The target, a putative restriction endonuclease domain-containing protein from Actinomycetes: MTALPDWMVLSPEGLSAEAYEGLPEDISRRIEIVDGAIVVNAAPRRAHQILGRRLANAIEYVCGDHLAVSTDIDLRLRDIPLLNRRPDIAVYDASLPDEETLRPGHCLMVVEVMSPASVTADQKDKPAEYAAAGIKHYWRVELDDHDHGPAVFRYRLDPTTGLYASAGVDTGKLKVSAPLSLEIDLIELI

The starting design, a 65-residue minibinder: MTVEEKLEEIKEKLYERFPDDEDEAEELIAIIYYVVLINKDPSRFNFFLDEDDDRVIIRPKPEEE

The site centred on the target's Ala37–Val40 strand, flanked by a helix bearing Ile27 and Arg30 and by loops around Met8, Ala42 and Thr120. The binder laid its second strand alongside the target's and set its second helix against the neighbouring surface. All structures and binding effects here were computed and would need confirming by experiment.

Trial 1 was E24F/E27F/D53S. The binder's Glu24 and Glu27 formed salt bridges with target Arg30, and its Asp53 hydrogen-bonded to the backbone of target Ala117 and Val119. The model suggested far lower affinity than at the start. It could not place the variant reliably, though stripping both acidic partners from Arg30 was a plausible cause.

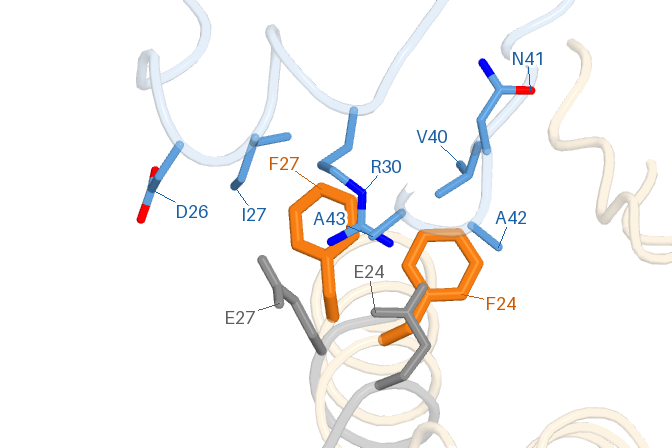
E24F/E27F overlaid on the earlier pose near target Arg30 and Ala42, with old side chains gray, new ones orange and target residues blue. Only one of the repeated predictions is pictured each time, with dashes for its possible hydrogen bonds; the text counts only contacts that most of the models share.

Trial 2, E24L/I38E/I57L, changed the binder's Glu24 again, along with Ile38, which rested on target Leu4 and Met8, and Ile57, which grazed the target strand. Introduced into the baseline, these edits produced a large predicted loss in binding. No dependable binding geometry emerged, so the cause remained open.

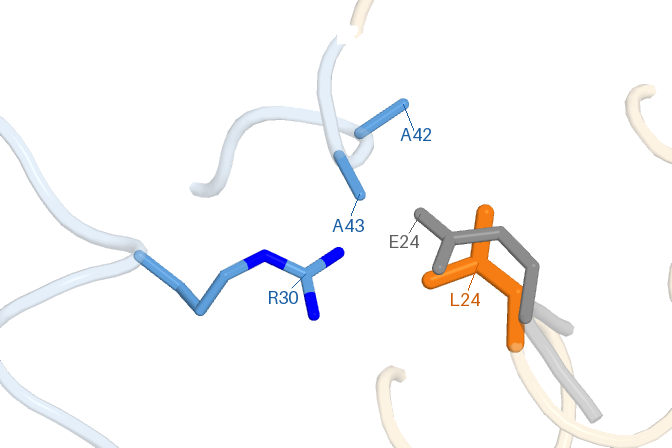
E24L overlaid on the earlier pose beside target Arg30, Ala42 and Ala43.

Trial 3, N39F, replaced a binder asparagine that hydrogen-bonded to the backbone of target Leu10. The variant was predicted to keep its affinity, and the baseline stood. The ring lay against target Leu10 and Ile38, while binder Pro60 lost target Pro12, so gains and losses may have cancelled.

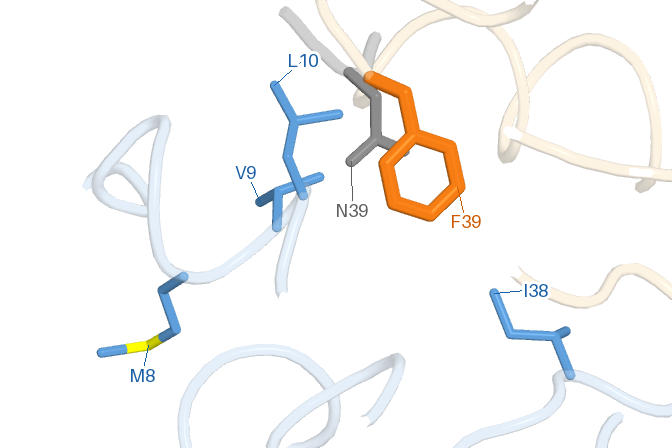
N39F among target Met8, Val9, Leu10 and Ile38.

Trial 4 was E27R/K40E/D54G. The binder's Glu27 paired with target Arg29 and Arg30, its Lys40 touched target Val9, and its Asp54 bonded backbone to backbone with target Ala42. The expected effect on affinity was detrimental. Binder Arg27 now faced the like charge of Arg30, and the Val9 and Ala42 contacts faded, which together probably outweighed a new salt bridge from binder Arg55 to target Asp122.

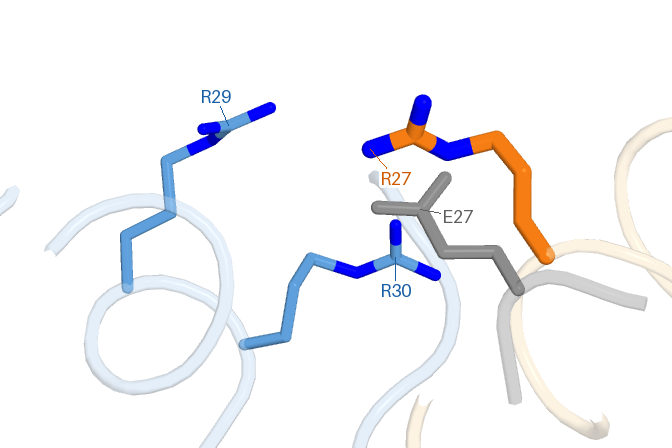
E27R beside target Arg29 and Arg30.

Trial 5, L28M, altered a residue of the binder's second helix that sat against target Ala42. In this model, the edit appeared to improve binding, and it entered the baseline. Methionine reached target Val40 as well as Ala42, and binder Ile32 also settled onto Val40. The longer, more flexible side chain likely fitted this nonpolar patch better.

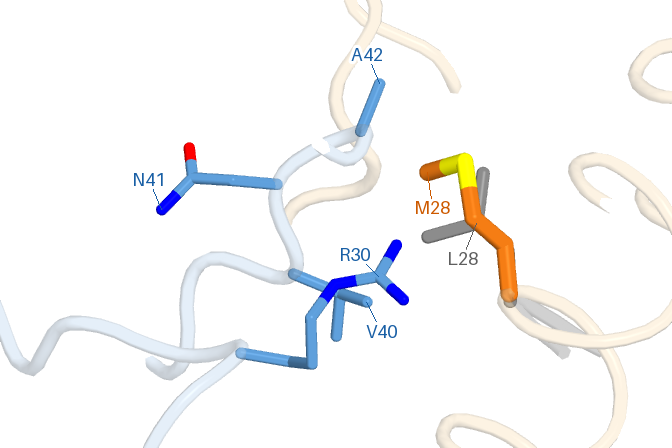
L28M near target Val40, Asn41 and Ala42.

Trial 6 was K40R/D53N/R55T. The binder's Lys40 brushed target Val9, its Asp53 held target Ala117 and Ser118, and its Arg55 lay on target Val39 near the like-charged Arg85. Our model estimated that the edits diminished binding. Binder Arg40 gained a salt bridge to target Asp6 and Thr55 kept Val39, but Asn53 lacked the backbone bond to Ala117. No single edit could be blamed.

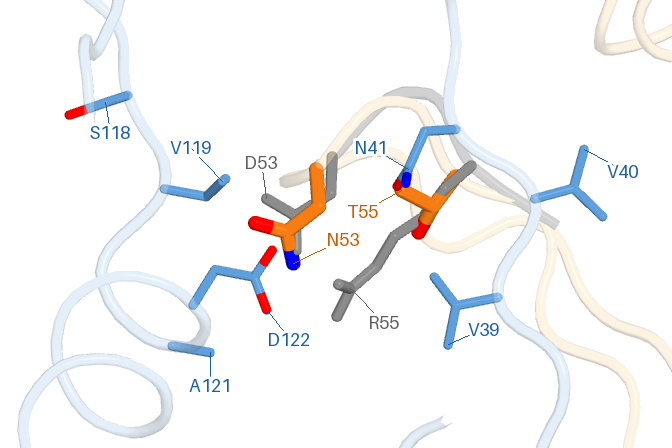
D53N/R55T near target Val39, Asn41 and Val119.

Trial 7 was F45D/I58M/R59D. The binder's Phe45 covered target Leu10, its Ile58 paired with the backbone of target Ile38, and its Arg59 touched target Ala37. The model suggested lower affinity than the baseline's. The strand contacts survived, but binder Asp45 hardly reached Leu10 and Ile32 lost target Val40. A carboxylate was probably poor cover for a leucine.

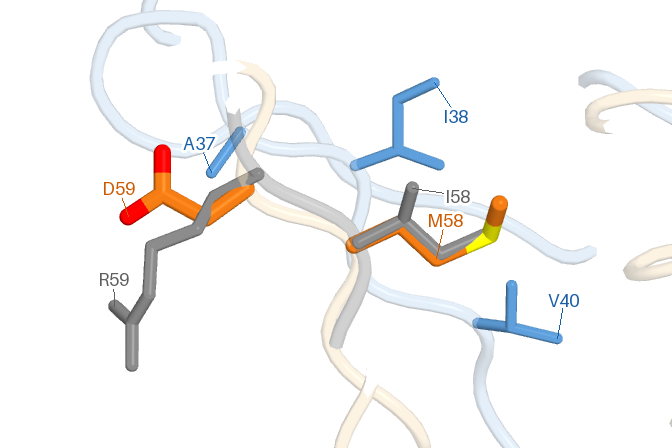
I58M/R59D beside target Ala37, Ile38 and Val40.

Trial 8, D54V/R55G/V56M, rewrote three consecutive binder strand residues, which contacted target Ala42, Val39 and Val40, respectively. Together they produced a large computed loss in binding. Met56 kept its backbone bond, but Val54 merely leaned on target Ala42 and Gly55 gave up Val39. Glycine within the strand may also have loosened the pairing.

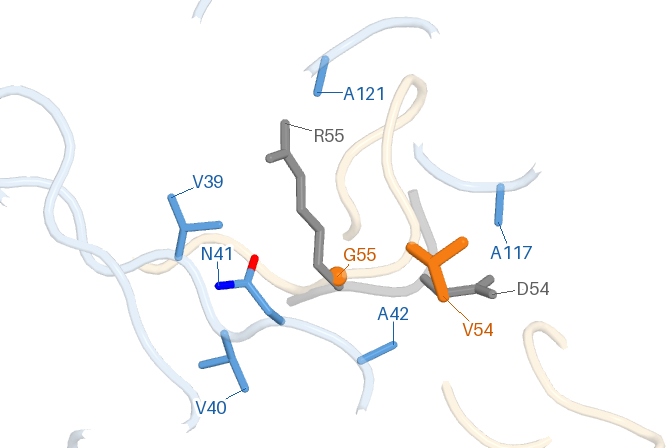
D54V/R55G along target Val39, Val40, Asn41 and Ala42.

Trial 9, A30S, changed a binder helix residue with no persistent target contact. The variant kept its predicted affinity and was not carried forward. Serine found no partner either, as might be expected away from the interface.

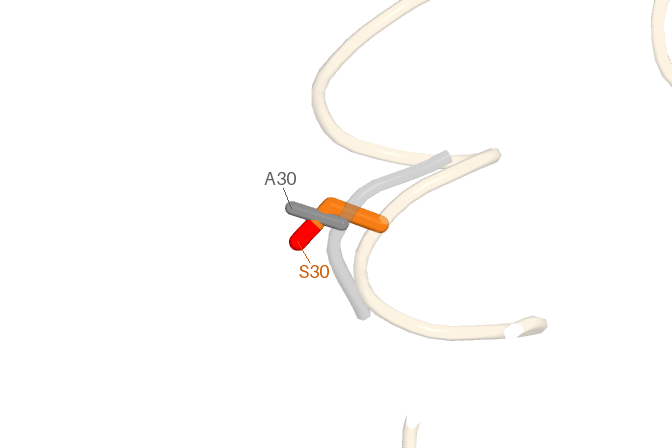
A30S, with no target residue close enough to be drawn.

Trial 10 was F18Y/E24Y/P60I. The binder's Phe18 touched target Ala42, its Glu24 engaged target Arg30, Ala42 and Ala43, and its Pro60 nestled against target Pro12 and Gly14. The expected effect was strongly detrimental. Tyr24 lay on target Ala42 and Arg45 without the old polar bonds, Tyr18 lost contact, and Ile60 only skimmed the surface. Both ends of the strand pairing seemed to lose support.

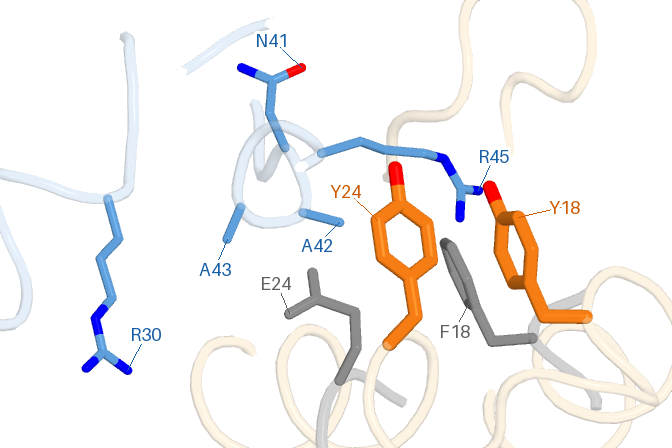
E24Y/F18Y near target Arg30, Ala42 and Arg45.

Trial 11, E24P/R59Y/E63Q, revisited the binder's Glu24, the partner of target Arg30, and changed Arg59 and Glu63, which touched target Ala37 and Pro12. In this model, binding appeared no better or worse, and the baseline stayed. Tyr59 and Gln63 preserved their contacts, while Pro24 made no lasting ones. The Glu24 salt bridge was therefore apparently dispensable here, perhaps because binder Glu27 remained.

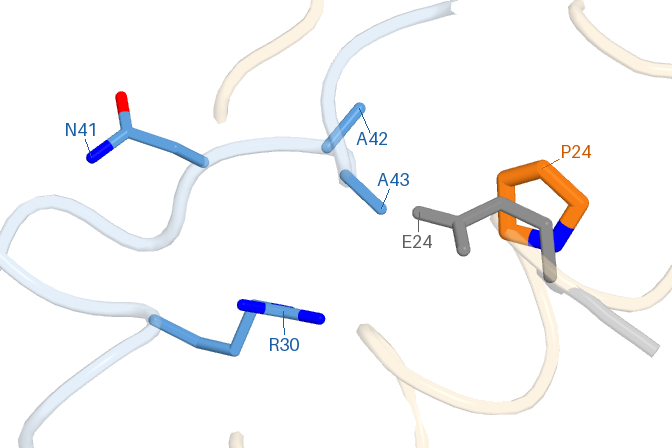
E24P near target Arg30, Ala42 and Ala43.

Trial 12, D53E, lengthened the binder loop residue that lay against target Ala117 and Ser118. Our model estimated essentially unchanged binding, so the edit was not kept. Glutamate hydrogen-bonded to target Thr120 but approached the negative Asp122, which looked like an even trade.

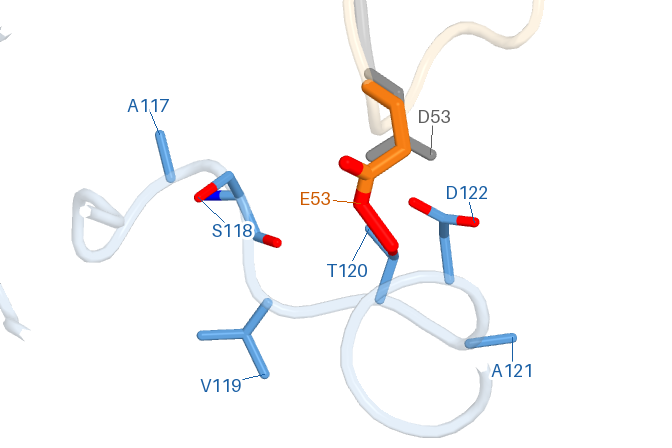
D53E beside the target's Ala117–Asp122 segment.

Trial 13 was E24L/M28A/R55F. The binder's Glu24 paired with target Arg30, its Met28 covered target Val40 and Ala42, and its Arg55 lay on target Val39. The model suggested far lower affinity. It gave no trustworthy placement, although shrinking Met28 would presumably have uncovered the patch it had filled.

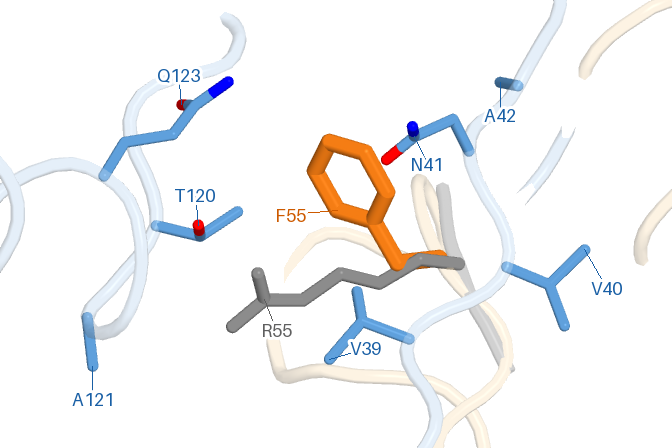
R55F near target Val39, Asn41 and Thr120.

Trial 14 was E27V/Y34L/E63Y. The binder's Glu27 bridged to target Arg30, its Tyr34 spanned target Pro24 and Ile27, and its Glu63 touched target Pro12. The edits produced a large predicted loss against the baseline. Val27 could form no salt bridge, Leu34 reached only Ile27, and Tyr63 left Pro12. These losses probably added up.

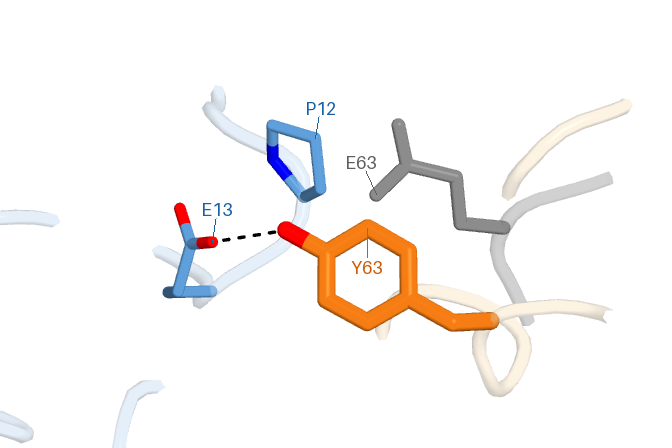
E63Y near target Pro12 and Glu13.

Trial 15 was I32T/V35L/R55T. The binder's Ile32 touched target Val40, its Val35 touched target Ile38, and its Arg55 sat on target Val39 near Arg85. The variant gained greatly in predicted affinity and became the baseline. Leu35 reached target Leu23, Ile27 and Ile38, and binder Val56 and Ile57 closed onto the target strand, although Thr32 eased off Val40 and the backbone bond to Ala42 went. Fuller hydrophobic packing and relief of repulsion from Arg85 were both plausible, but R55T had also featured in trial 6 and could not be credited alone.

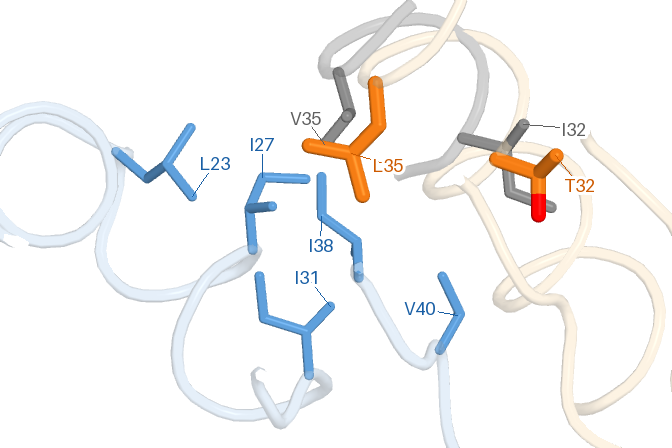
V35L/I32T among target Leu23, Ile27, Ile38 and Val40.

Trial 16 tested D53N alone, with binder Asp53 now only grazing target Ala117, Ser118, Thr120 and Ala121. No real effect on affinity was expected, and the baseline stood. Asparagine was just as loosely engaged, suggesting that the charge mattered little in this background.

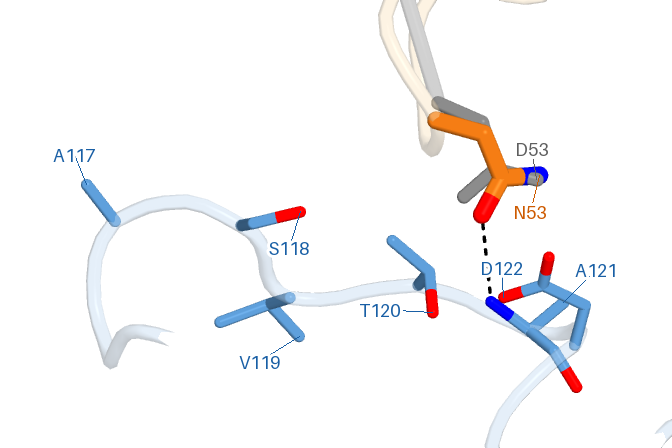
D53N beside target Val119, Ala121 and Asp122.

Trial 17 was I31E/D54E/I57Y. The binder's Ile31 sat among target Ile27, Arg30 and Val40, its Asp54 touched target Ala117, and its Ile57 lay on target Val39. In this model, binding appeared far worse. Glu31 formed a salt bridge with Arg30 but lost Val40, Glu54 made only glancing contacts, and binder Thr55 lost Val39, which Tyr57 retained. Putting a charge in the hydrophobic centre likely cost more than the bridge returned.

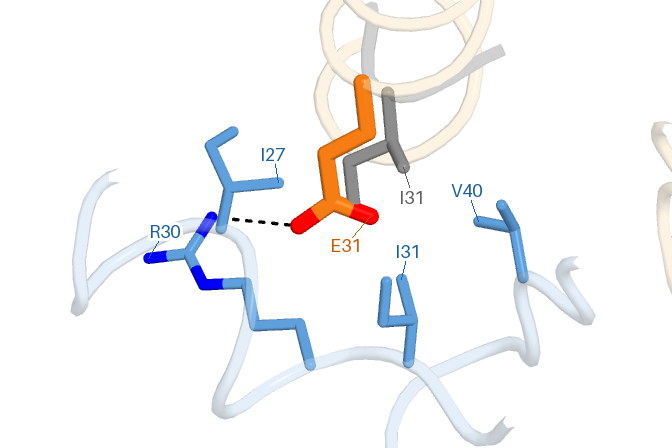
I31E among target Ile27, Arg30, Ile31 and Val40.

Trial 18 was I38K/F45L/D54G. The binder's Ile38, Phe45 and Asp54 rested on target Met8, Leu10 and Ala117, respectively. Our model estimated that the edits boosted binding, and they were kept. Lys38 retained Met8, bonded to its backbone, and added a salt bridge and hydrogen bond to target Asp6, while binder Lys40 engaged target Trp7 and Met8. Leu45 still covered Leu10, and Gly54 contributed little contact. Lysine's nonpolar stem and charged tip seemed to suit this loop, though the edit was never isolated.

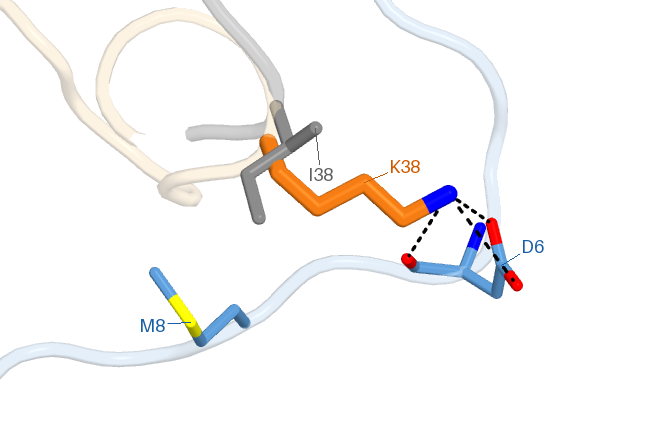
I38K beside target Asp6 and Met8.

The best design combined L28M/I32T/V35L/I38K/F45L/D54G/R55T. It had a confidently modelled interface and was predicted to bind far better than the start.

Its sequence: MTVEEKLEEIKEKLYERFPDDEDEAEEMIAITYYLVLKNKDPSRLNFFLDEDDGTVIIRPKPEEE

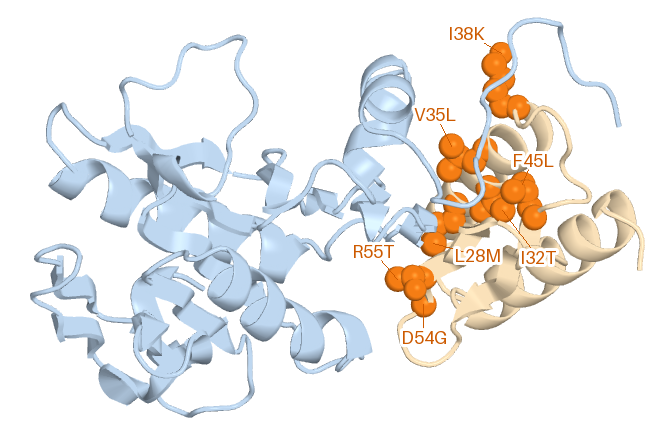
The final complex, with the target pale blue, the binder pale orange and side chains changed from the start shown as orange spheres.

For this target, the predictions favored a paired strand backed by a hydrophobic helix face. Binder Val56 and Ile58 supplied backbone bonds to target Val40 and Ile38, with Thr55 and Ile57 against target Val39. Binder Met28, Ile31, Tyr34 and Leu35 needed enough nonpolar reach to cover target Val40, Ala42, Ile27, Pro24 and Leu23, and only L28M showed a gain in isolation. Around that core, the predictions favored an acid at binder position 27 facing target Arg30, lysine at 38 facing target Asp6, a hydrophobe at 45 over target Leu10, and proline at 60 by target Pro12. Binder positions 30, 39 and 53 tolerated the single edits tried. The changes to avoid, all inferred from combined edits, were acids at binder positions 31, 38 or 45, a positive charge facing target Arg30, large hydrophobes at 24, smaller side chains at 28 or 34, and glycine at 55.